# Mutations in a nanobody directed at a helix-turn-helix protein

The site on this helix-turn-helix protein from Alphaproteobacteria asks a binder to accommodate both signs of charge. An acidic helix lies beside a loop with exposed backbone, while a small nonpolar patch is bordered by lysine and arginine side chains.

Target sequence: MISIEQIRAARGLLGWSQTDLAEAAGRSLPTIKRLERESDDGSAVSEDVRDAVRAALEKAGVEFIPENGGGAGVRMRKRKR

Starting nanobody (VHH): EVQLVESGGGVVQPGRSLRLSCAASGFFIGANRMHWVRQAPGKGLEWIGNILLNGFARYNPSLKSLVTISRDDSTNTLYLQMNSLRAEDTAIYYCAKERQSGTPSGNIDYFDYWGKGTLVTVSS

Predicted complex (target, then binder):
């Protein structure tokens, strides 16, 4: 499961606002704002929202890098396509 | 280097359909809002429509029944399908990339890159 920090970084790589991410993921802006806040009092955003956000970011060219020798990260896919 | 290359223009008879392509390079087409704009001889620019980050298209209301915008993220290509062409649809057709968020609107060019355009002539 990708972290909130990876999501914020991915959005930054694309030059997207939270509104842009909401549009791309098919979710409301308040939902994206909740996702990007650290959890409080157990008010977690559903797995469906995280999956939609991950999918939108990957479709836009982001690769999520797992912890393998270094900490988890994000990068842009090569722009050949 | 960002490039936009339109193709598929030419001479067509009234009532026919035509699909234009816009091949993008240097950026991911799916990460940006993309637009089609046309300019008829001696006229100003007319906005045709765009495709949003979620893949849904929006259209100039006067053209909505005649056009369809789509994109193929795997080939990084934007399309314009035009149906029931009329002589008044004769124009140079451009694809354009919308400037990304993070700057206030109103003071900055809305489109940061344009193609060279492709000419469509509707003539009998």
């Amino acid at each position: 499961m990708i972290s909130i920090e990876q999501i914020r970084a991915a959005r930054g790589l694309l030059g997207w606002s939270q509104t842009d991410l909401a549009e791309a993921a098919g979710r409301s802006l308040p939902t994206i704002k909740r996702l990007e806040r650290e959890s409080d009092d157990g008010s977690a955003v559903s797995e469906d929202v995280r999956d939609a956000v991950r999918a939108a970011l990957e479709k836009a060219g982001v690769e999520f890098i797992p912890e393998n020798g270094g900490g988890a990260g994000v990068r842009m896919r090569k722009r050949k396509r | 280097e960002v490039q936009l290359v339109e193709s598929g223009g030419g001479v067509v008879q009234p009532g026919r359909s035509l699909r234009l392509s816009c091949a993008a390079s240097g950026f991911f087409i799916g990460a940006n809002r993309m637009h089609w704009v046309r300019q008829a001889p001696g006229k100003g620019l007319e906005w045709i429509g765009n495709i949003l980050l979620n893949g849904f298209a929006r259209y100039n209301p006067s053209l909505k029944s005649l056009v369809t915008i789509s994109r193929d993220d795997s080939t990084n290509t934007l399309y314009l399908q035009m149906n029931s062409l009329r002589a008044e649809d004769t124009a140079i057709y451009y694809c354009a990339k919308e400037r990304q968020s993070g700057t206030p609107s109103g003071n900055i060019d809305y489109f940061d890159y344009w193609g060279k355009g492709t000419l469509v002539t509707v003539s009998s």

All structures and outcomes here are computed, and none has been tested experimentally. Residues are numbered sequentially along each chain, without an antibody numbering scheme. Each round mutates the best design so far and is judged against it.

## Round 1: G102T

Binder Gly102, in CDR3, has no consistent contact with the target. G102T is predicted to be beneficial and is carried forward. The threonine rests against target Gly15, probably supplying contact surface that glycine lacks.

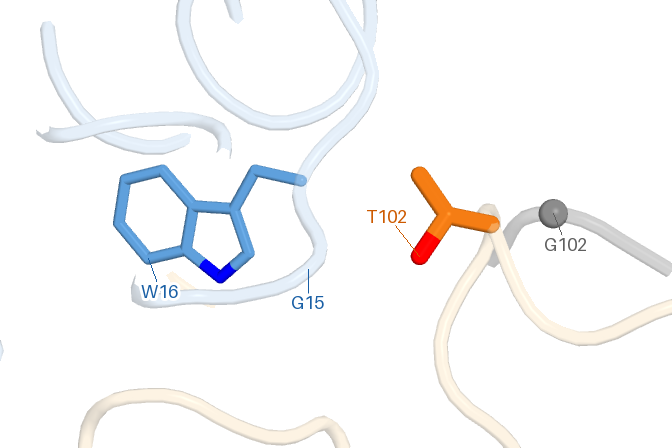
G102T beside target Gly15 and Trp16, with the old residue in gray, the new one in orange and the target in blue. Each close-up shows one of several predicted models, with close polar atoms joined by dashes; the text goes by what most predictions agree on, which may be fewer bonds.

## Round 2: R33G and L53I

R33G removes a CDR1 arginine that forms salt bridges with target Asp20 and Glu23. L53I alters a CDR2 leucine that contacts target Trp16, Asp20, Glu23 and Ala24 and makes a backbone hydrogen bond to Glu23. Predicted binding is far weaker, and the pair is dropped. No reliable complex emerges, and either lost charge pairing or altered shape could be responsible.

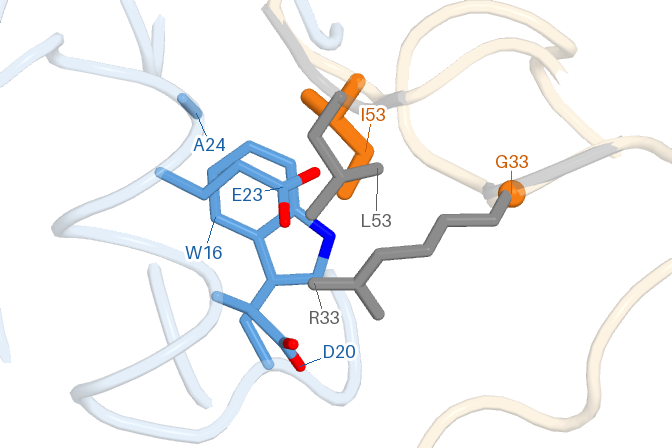
R33G and L53I overlaid on the earlier pose, with target Trp16, Asp20, Glu23 and Ala24.

## Round 3: R33G

R33G alone removes the partner of target Asp20 and Glu23 while leaving binder Leu53 intact. Computed binding goes down sharply, so Arg33 stays. This mutation is enough to leave the binder's placement uncertain, suggesting that the salt bridges anchor it to the acidic helix. The effect of L53I remains unknown.

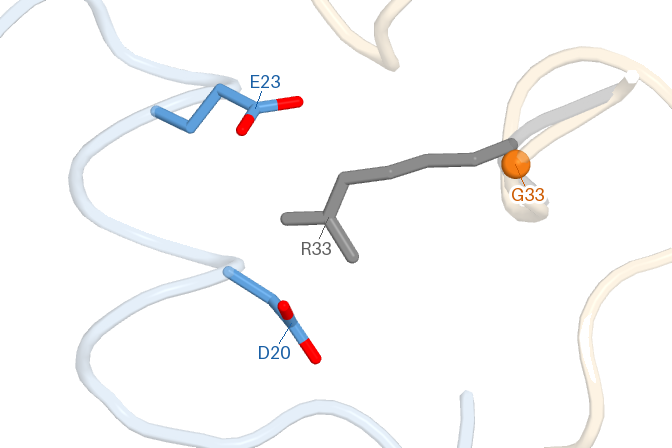
R33G overlaid on the earlier pose, with target Asp20 and Glu23.

## Round 4: G30A

G30A adds a methyl group to a CDR1 glycine that only grazes target Ala60. The variant is predicted to bind better and becomes the best design so far. Ala30 lies against target Lys59, whose long hydrocarbon stem may offer a suitable surface for a small nonpolar group.

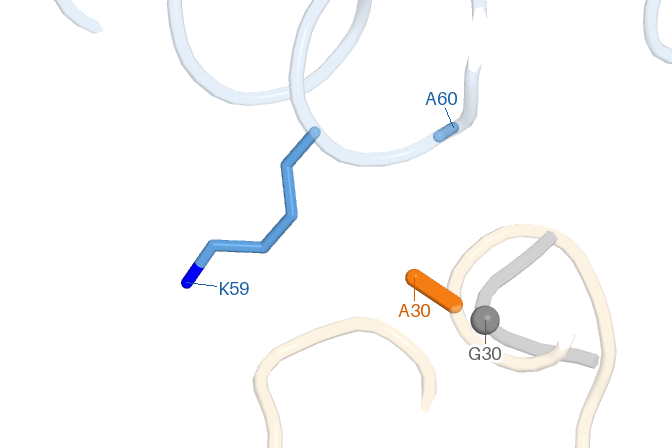
G30A beside target Lys59 and Ala60.

## Round 5: F28Y and L52I

F28Y adds a hydroxyl to the CDR1 ring that contacts target Ala60, Gly61, Met76, Arg77 and Arg79. L52I reshapes a CDR2 residue lying against target Glu23. Together they are computed to be unfavorable and are not kept.

Tyr28 retains most of the ring's contacts and hydrogen-bonds to the Arg77 backbone. Ile52 still meets Glu23, but binder Asn54 no longer does. The new bond may fail to offset a shift in packing, although neither mutation can be singled out.

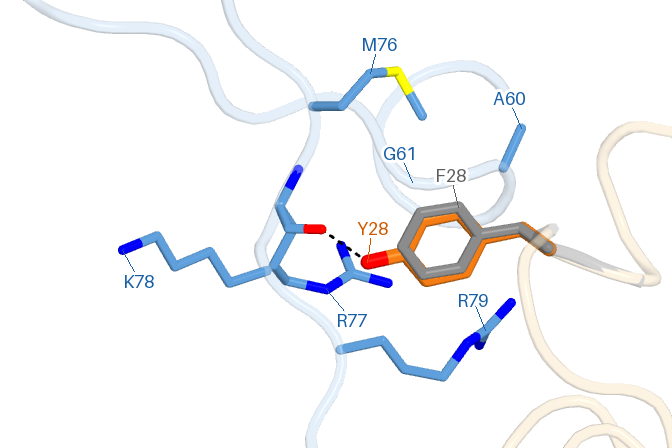
F28Y among target Ala60, Gly61 and Met76 through Arg79.

## Round 6: R33E and L52I

R33E reverses the charge facing target Asp20 and Glu23, and L52I again changes the leucine beside Glu23. The combination is predicted to be strongly deleterious and is discarded. The binding geometry is unresolved, but repulsion among three carboxylates is a plausible cause, on top of the lost salt bridges. L52I may also contribute.

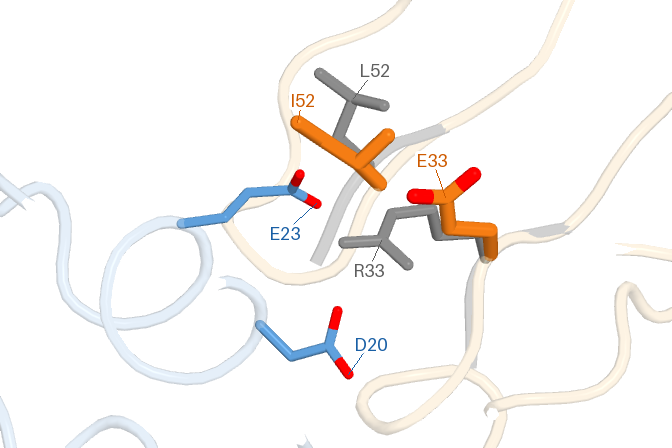
R33E and L52I overlaid on the earlier pose, with target Asp20 and Glu23.

## Round 7: F28V

F28V puts a small branched side chain in place of the ring spanning target Ala60, Gly61, Met76, Arg77 and Arg79. This variant is predicted to bind far worse, and Phe28 is retained. The mutant cannot be placed reliably. Valine is nonpolar but probably too short to cover this patch.

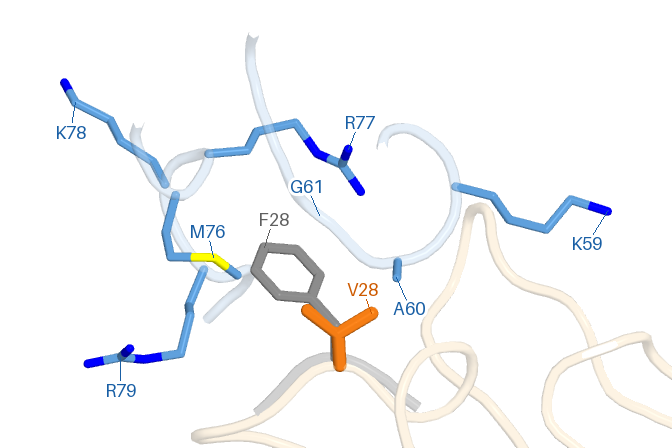
F28V overlaid on the earlier pose, with target Lys59 through Gly61 and Met76 through Arg79.

## Round 8: L53V and S101T

L53V shortens the leucine that meets target Trp16, Asp20, Glu23 and Ala24. S101T adds a methyl to the CDR3 serine that hydrogen-bonds to Asp20. Computed binding falls steeply, and both are set aside. With no dependable structure, the cause is uncertain: valine may lack reach, threonine may crowd the hydrogen bond, or both.

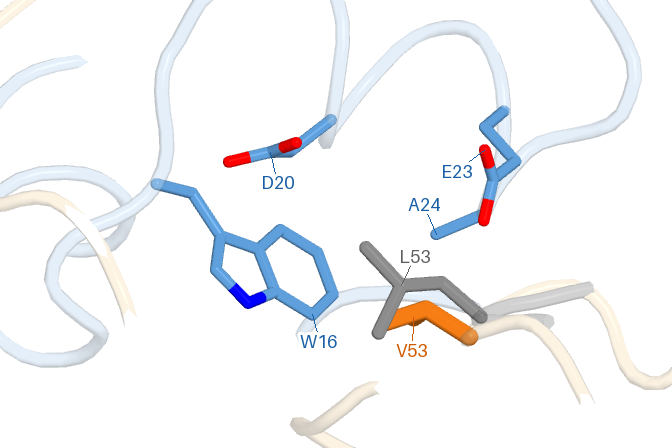
L53V overlaid on the earlier pose, with target Trp16, Asp20, Glu23 and Ala24.

## Round 9: Q100P

In CDR3, Gln100 hydrogen-bonds to the backbone of target Leu14 and touches Gly15. Q100P is predicted to be neutral and is not adopted. Proline keeps the Gly15 contact but loses the hydrogen bond. That bond may be worth little, or a stiffer loop may compensate.

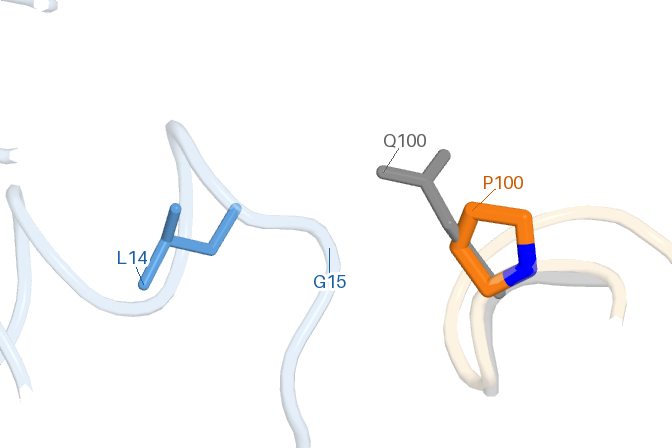
Q100P beside target Leu14 and Gly15.

## Round 10: F28K and A30K

F28K replaces the ring on the target patch around Met76, and A30K replaces the methyl against target Lys59. The pair is computed to be highly unfavorable and is dropped. No well-defined complex forms in the prediction. Two lysines near target Lys59, Arg77 and Arg79 could be repelled, though losing the ring might suffice.

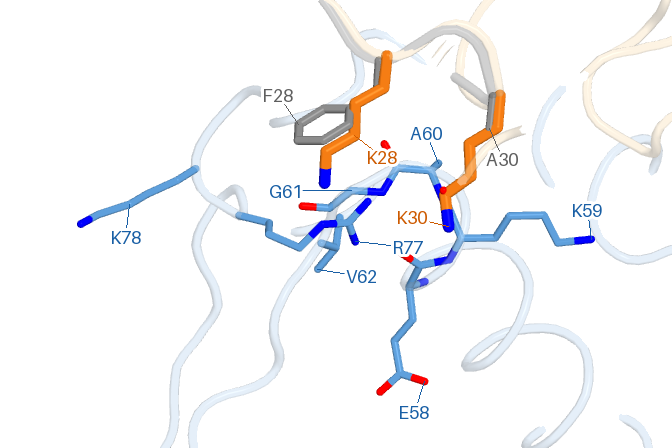
F28K and A30K overlaid on the earlier pose, with target Glu58 through Val62, Arg77 and Lys78.

## Round 11: T102D

Binder Thr102 now touches target Gly15 and hydrogen-bonds to its backbone. With T102D, predicted binding is about the same, so threonine stays. Aspartate loses the hydrogen bond but preserves the contact, suggesting that a side chain against Gly15 matters more than the hydroxyl.

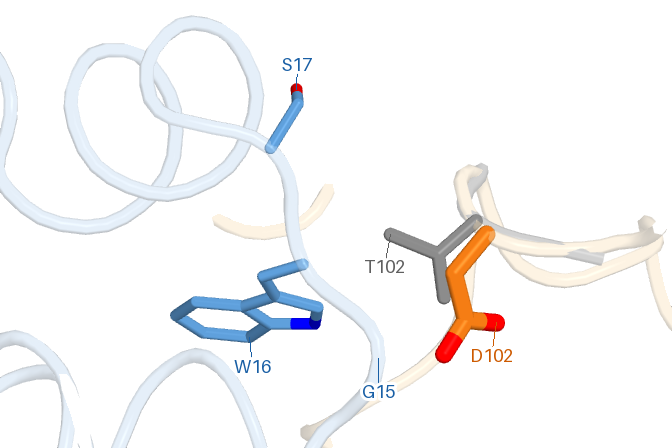
T102D beside target Gly15, Trp16 and Ser17.

## Round 12: F27Y and F111L

F27Y modifies a CDR1 ring that just brushes target Arg79, while F111L changes a CDR3 residue with no persistent target contact. Computed binding goes up, and both join the best design so far.

Tyr27 remains marginal and Leu111 stays off the interface, but binder Asn54 gains a hydrogen bond to the backbone of target Glu23. The mutated residues' own contacts do not explain the gain. An indirect adjustment of the loops is possible, and neither mutation can be credited alone.

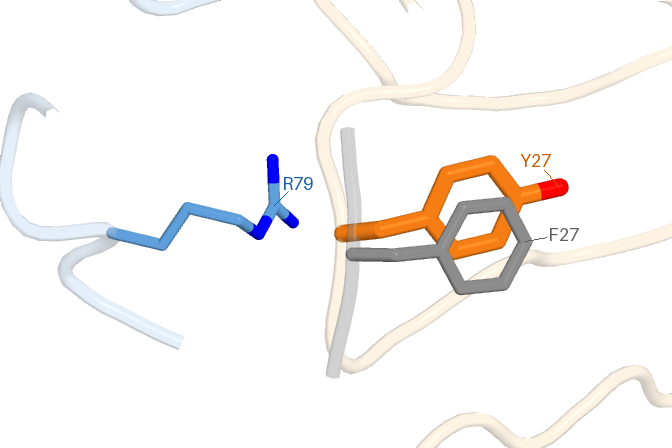
F27Y beside target Arg79.

## Round 13: Y27W and R33T

Y27W enlarges the ring in glancing contact with target Arg79, and R33T replaces the arginine paired with target Asp20 and Glu23. Predicted binding is much weaker, and neither is kept. The binder again lacks a trustworthy placement. Threonine cannot form the salt bridges, which fits the earlier losses at position 33, but a cost from tryptophan is not excluded.

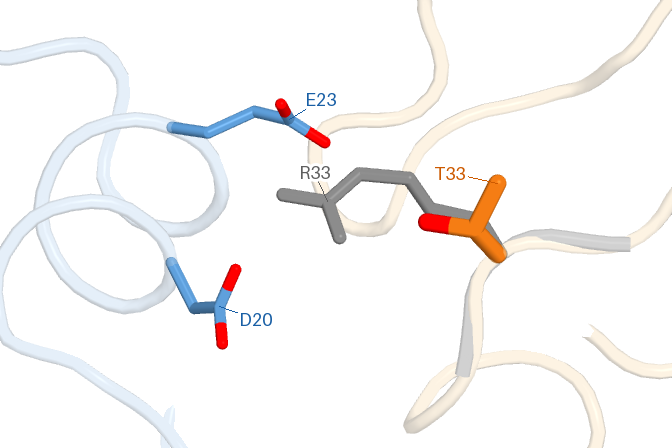
R33T overlaid on the earlier pose, with target Asp20 and Glu23.

## Round 14: S101A

Binder Ser101 hydrogen-bonds to target Asp20 through its hydroxyl and to Gly15 backbone to backbone. S101A is predicted to be deleterious, so serine remains. Alanine keeps only the backbone bond, which points to the bond with Asp20 as a useful interaction.

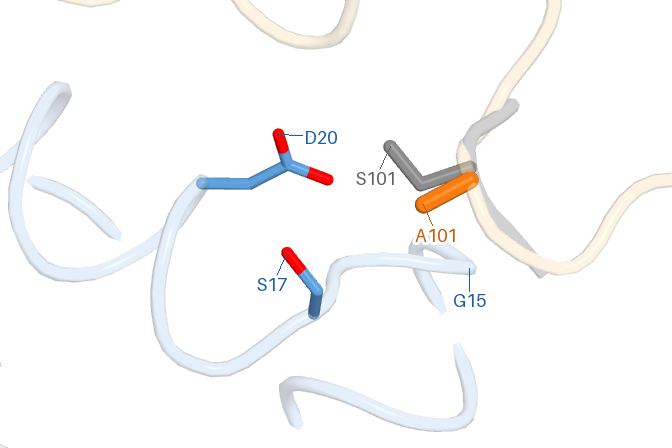
S101A beside target Gly15, Ser17 and Asp20.

## Round 15: T102S

T102S removes a methyl from the threonine that sits against target Gly15 and bonds to its backbone through both main chain and side chain. Computed binding is essentially unchanged, and Thr102 is kept.

Serine preserves the contact and the main-chain bond, while binder framework residue Arg71 comes close to the like-charged target Lys59. As with aspartate, the side-chain hydrogen bond appears dispensable.

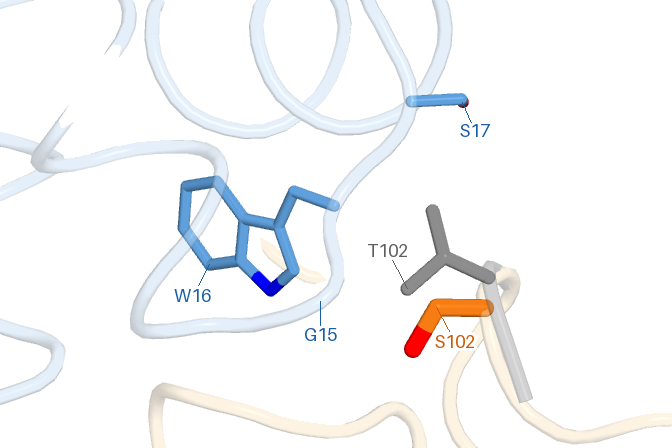
T102S beside target Gly15, Trp16 and Ser17.

## Round 16: F28R

F28R introduces a positive charge where the binder's ring meets target Ala60, Gly61, Met76, Arg77 and Arg79. The mutant is predicted to bind far worse and is discarded. Its contacts cannot be assigned with confidence. Arginine probably fits the nonpolar patch poorly and may be repelled by the two target arginines.

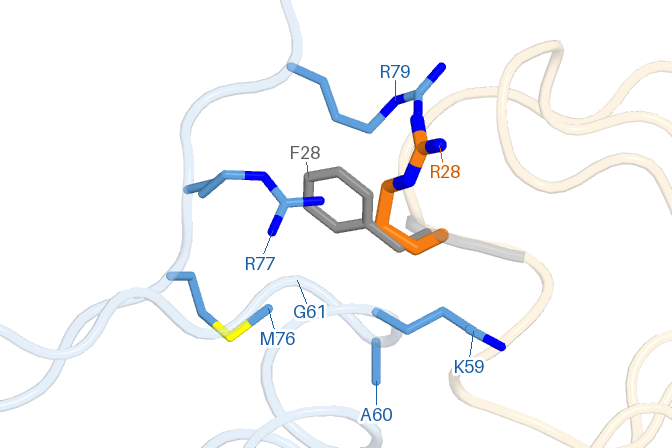
F28R overlaid on the earlier pose, with target Lys59 through Gly61, Met76, Arg77 and Arg79.

## The design with F27Y, G30A, G102T and F111L

The best design overall carries these four mutations. Its predicted binding is far stronger than that of the starting nanobody, although the interface is modelled with only moderate confidence.

Final sequence: EVQLVESGGGVVQPGRSLRLSCAASGYFIAANRMHWVRQAPGKGLEWIGNILLNGFARYNPSLKSLVTISRDDSTNTLYLQMNSLRAEDTAIYYCAKERQSTTPSGNIDYLDYWGKGTLVTVSS

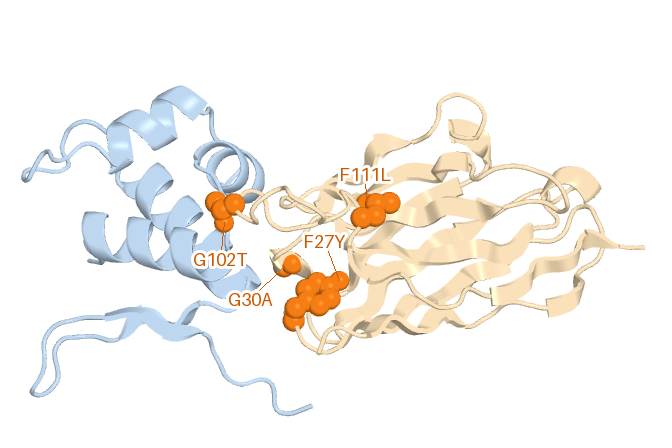
The final complex, with the target in pale blue, the binder in pale orange and the mutated side chains as orange spheres.

## What this target wants from a binder

The predictions favor two anchors in CDR1: Arg33 to pair with target Asp20 and Glu23, and Phe28 to cover the patch around target Ala60, Gly61 and Met76. They also favor a serine hydroxyl at binder position 101 for target Asp20, and alanine at position 30 against target Lys59. At position 102, threonine, serine and aspartate serve about equally against target Gly15. Binder Leu53 contacts the acidic helix broadly and seems worth keeping, though it is never mutated alone. Tyr27 and Leu111 are supported only as a pair, and position 100 tolerates proline.

The predictions argue against removing or reversing the charge at position 33, placing a small or positively charged side chain at 28, and deleting the hydroxyl at 101.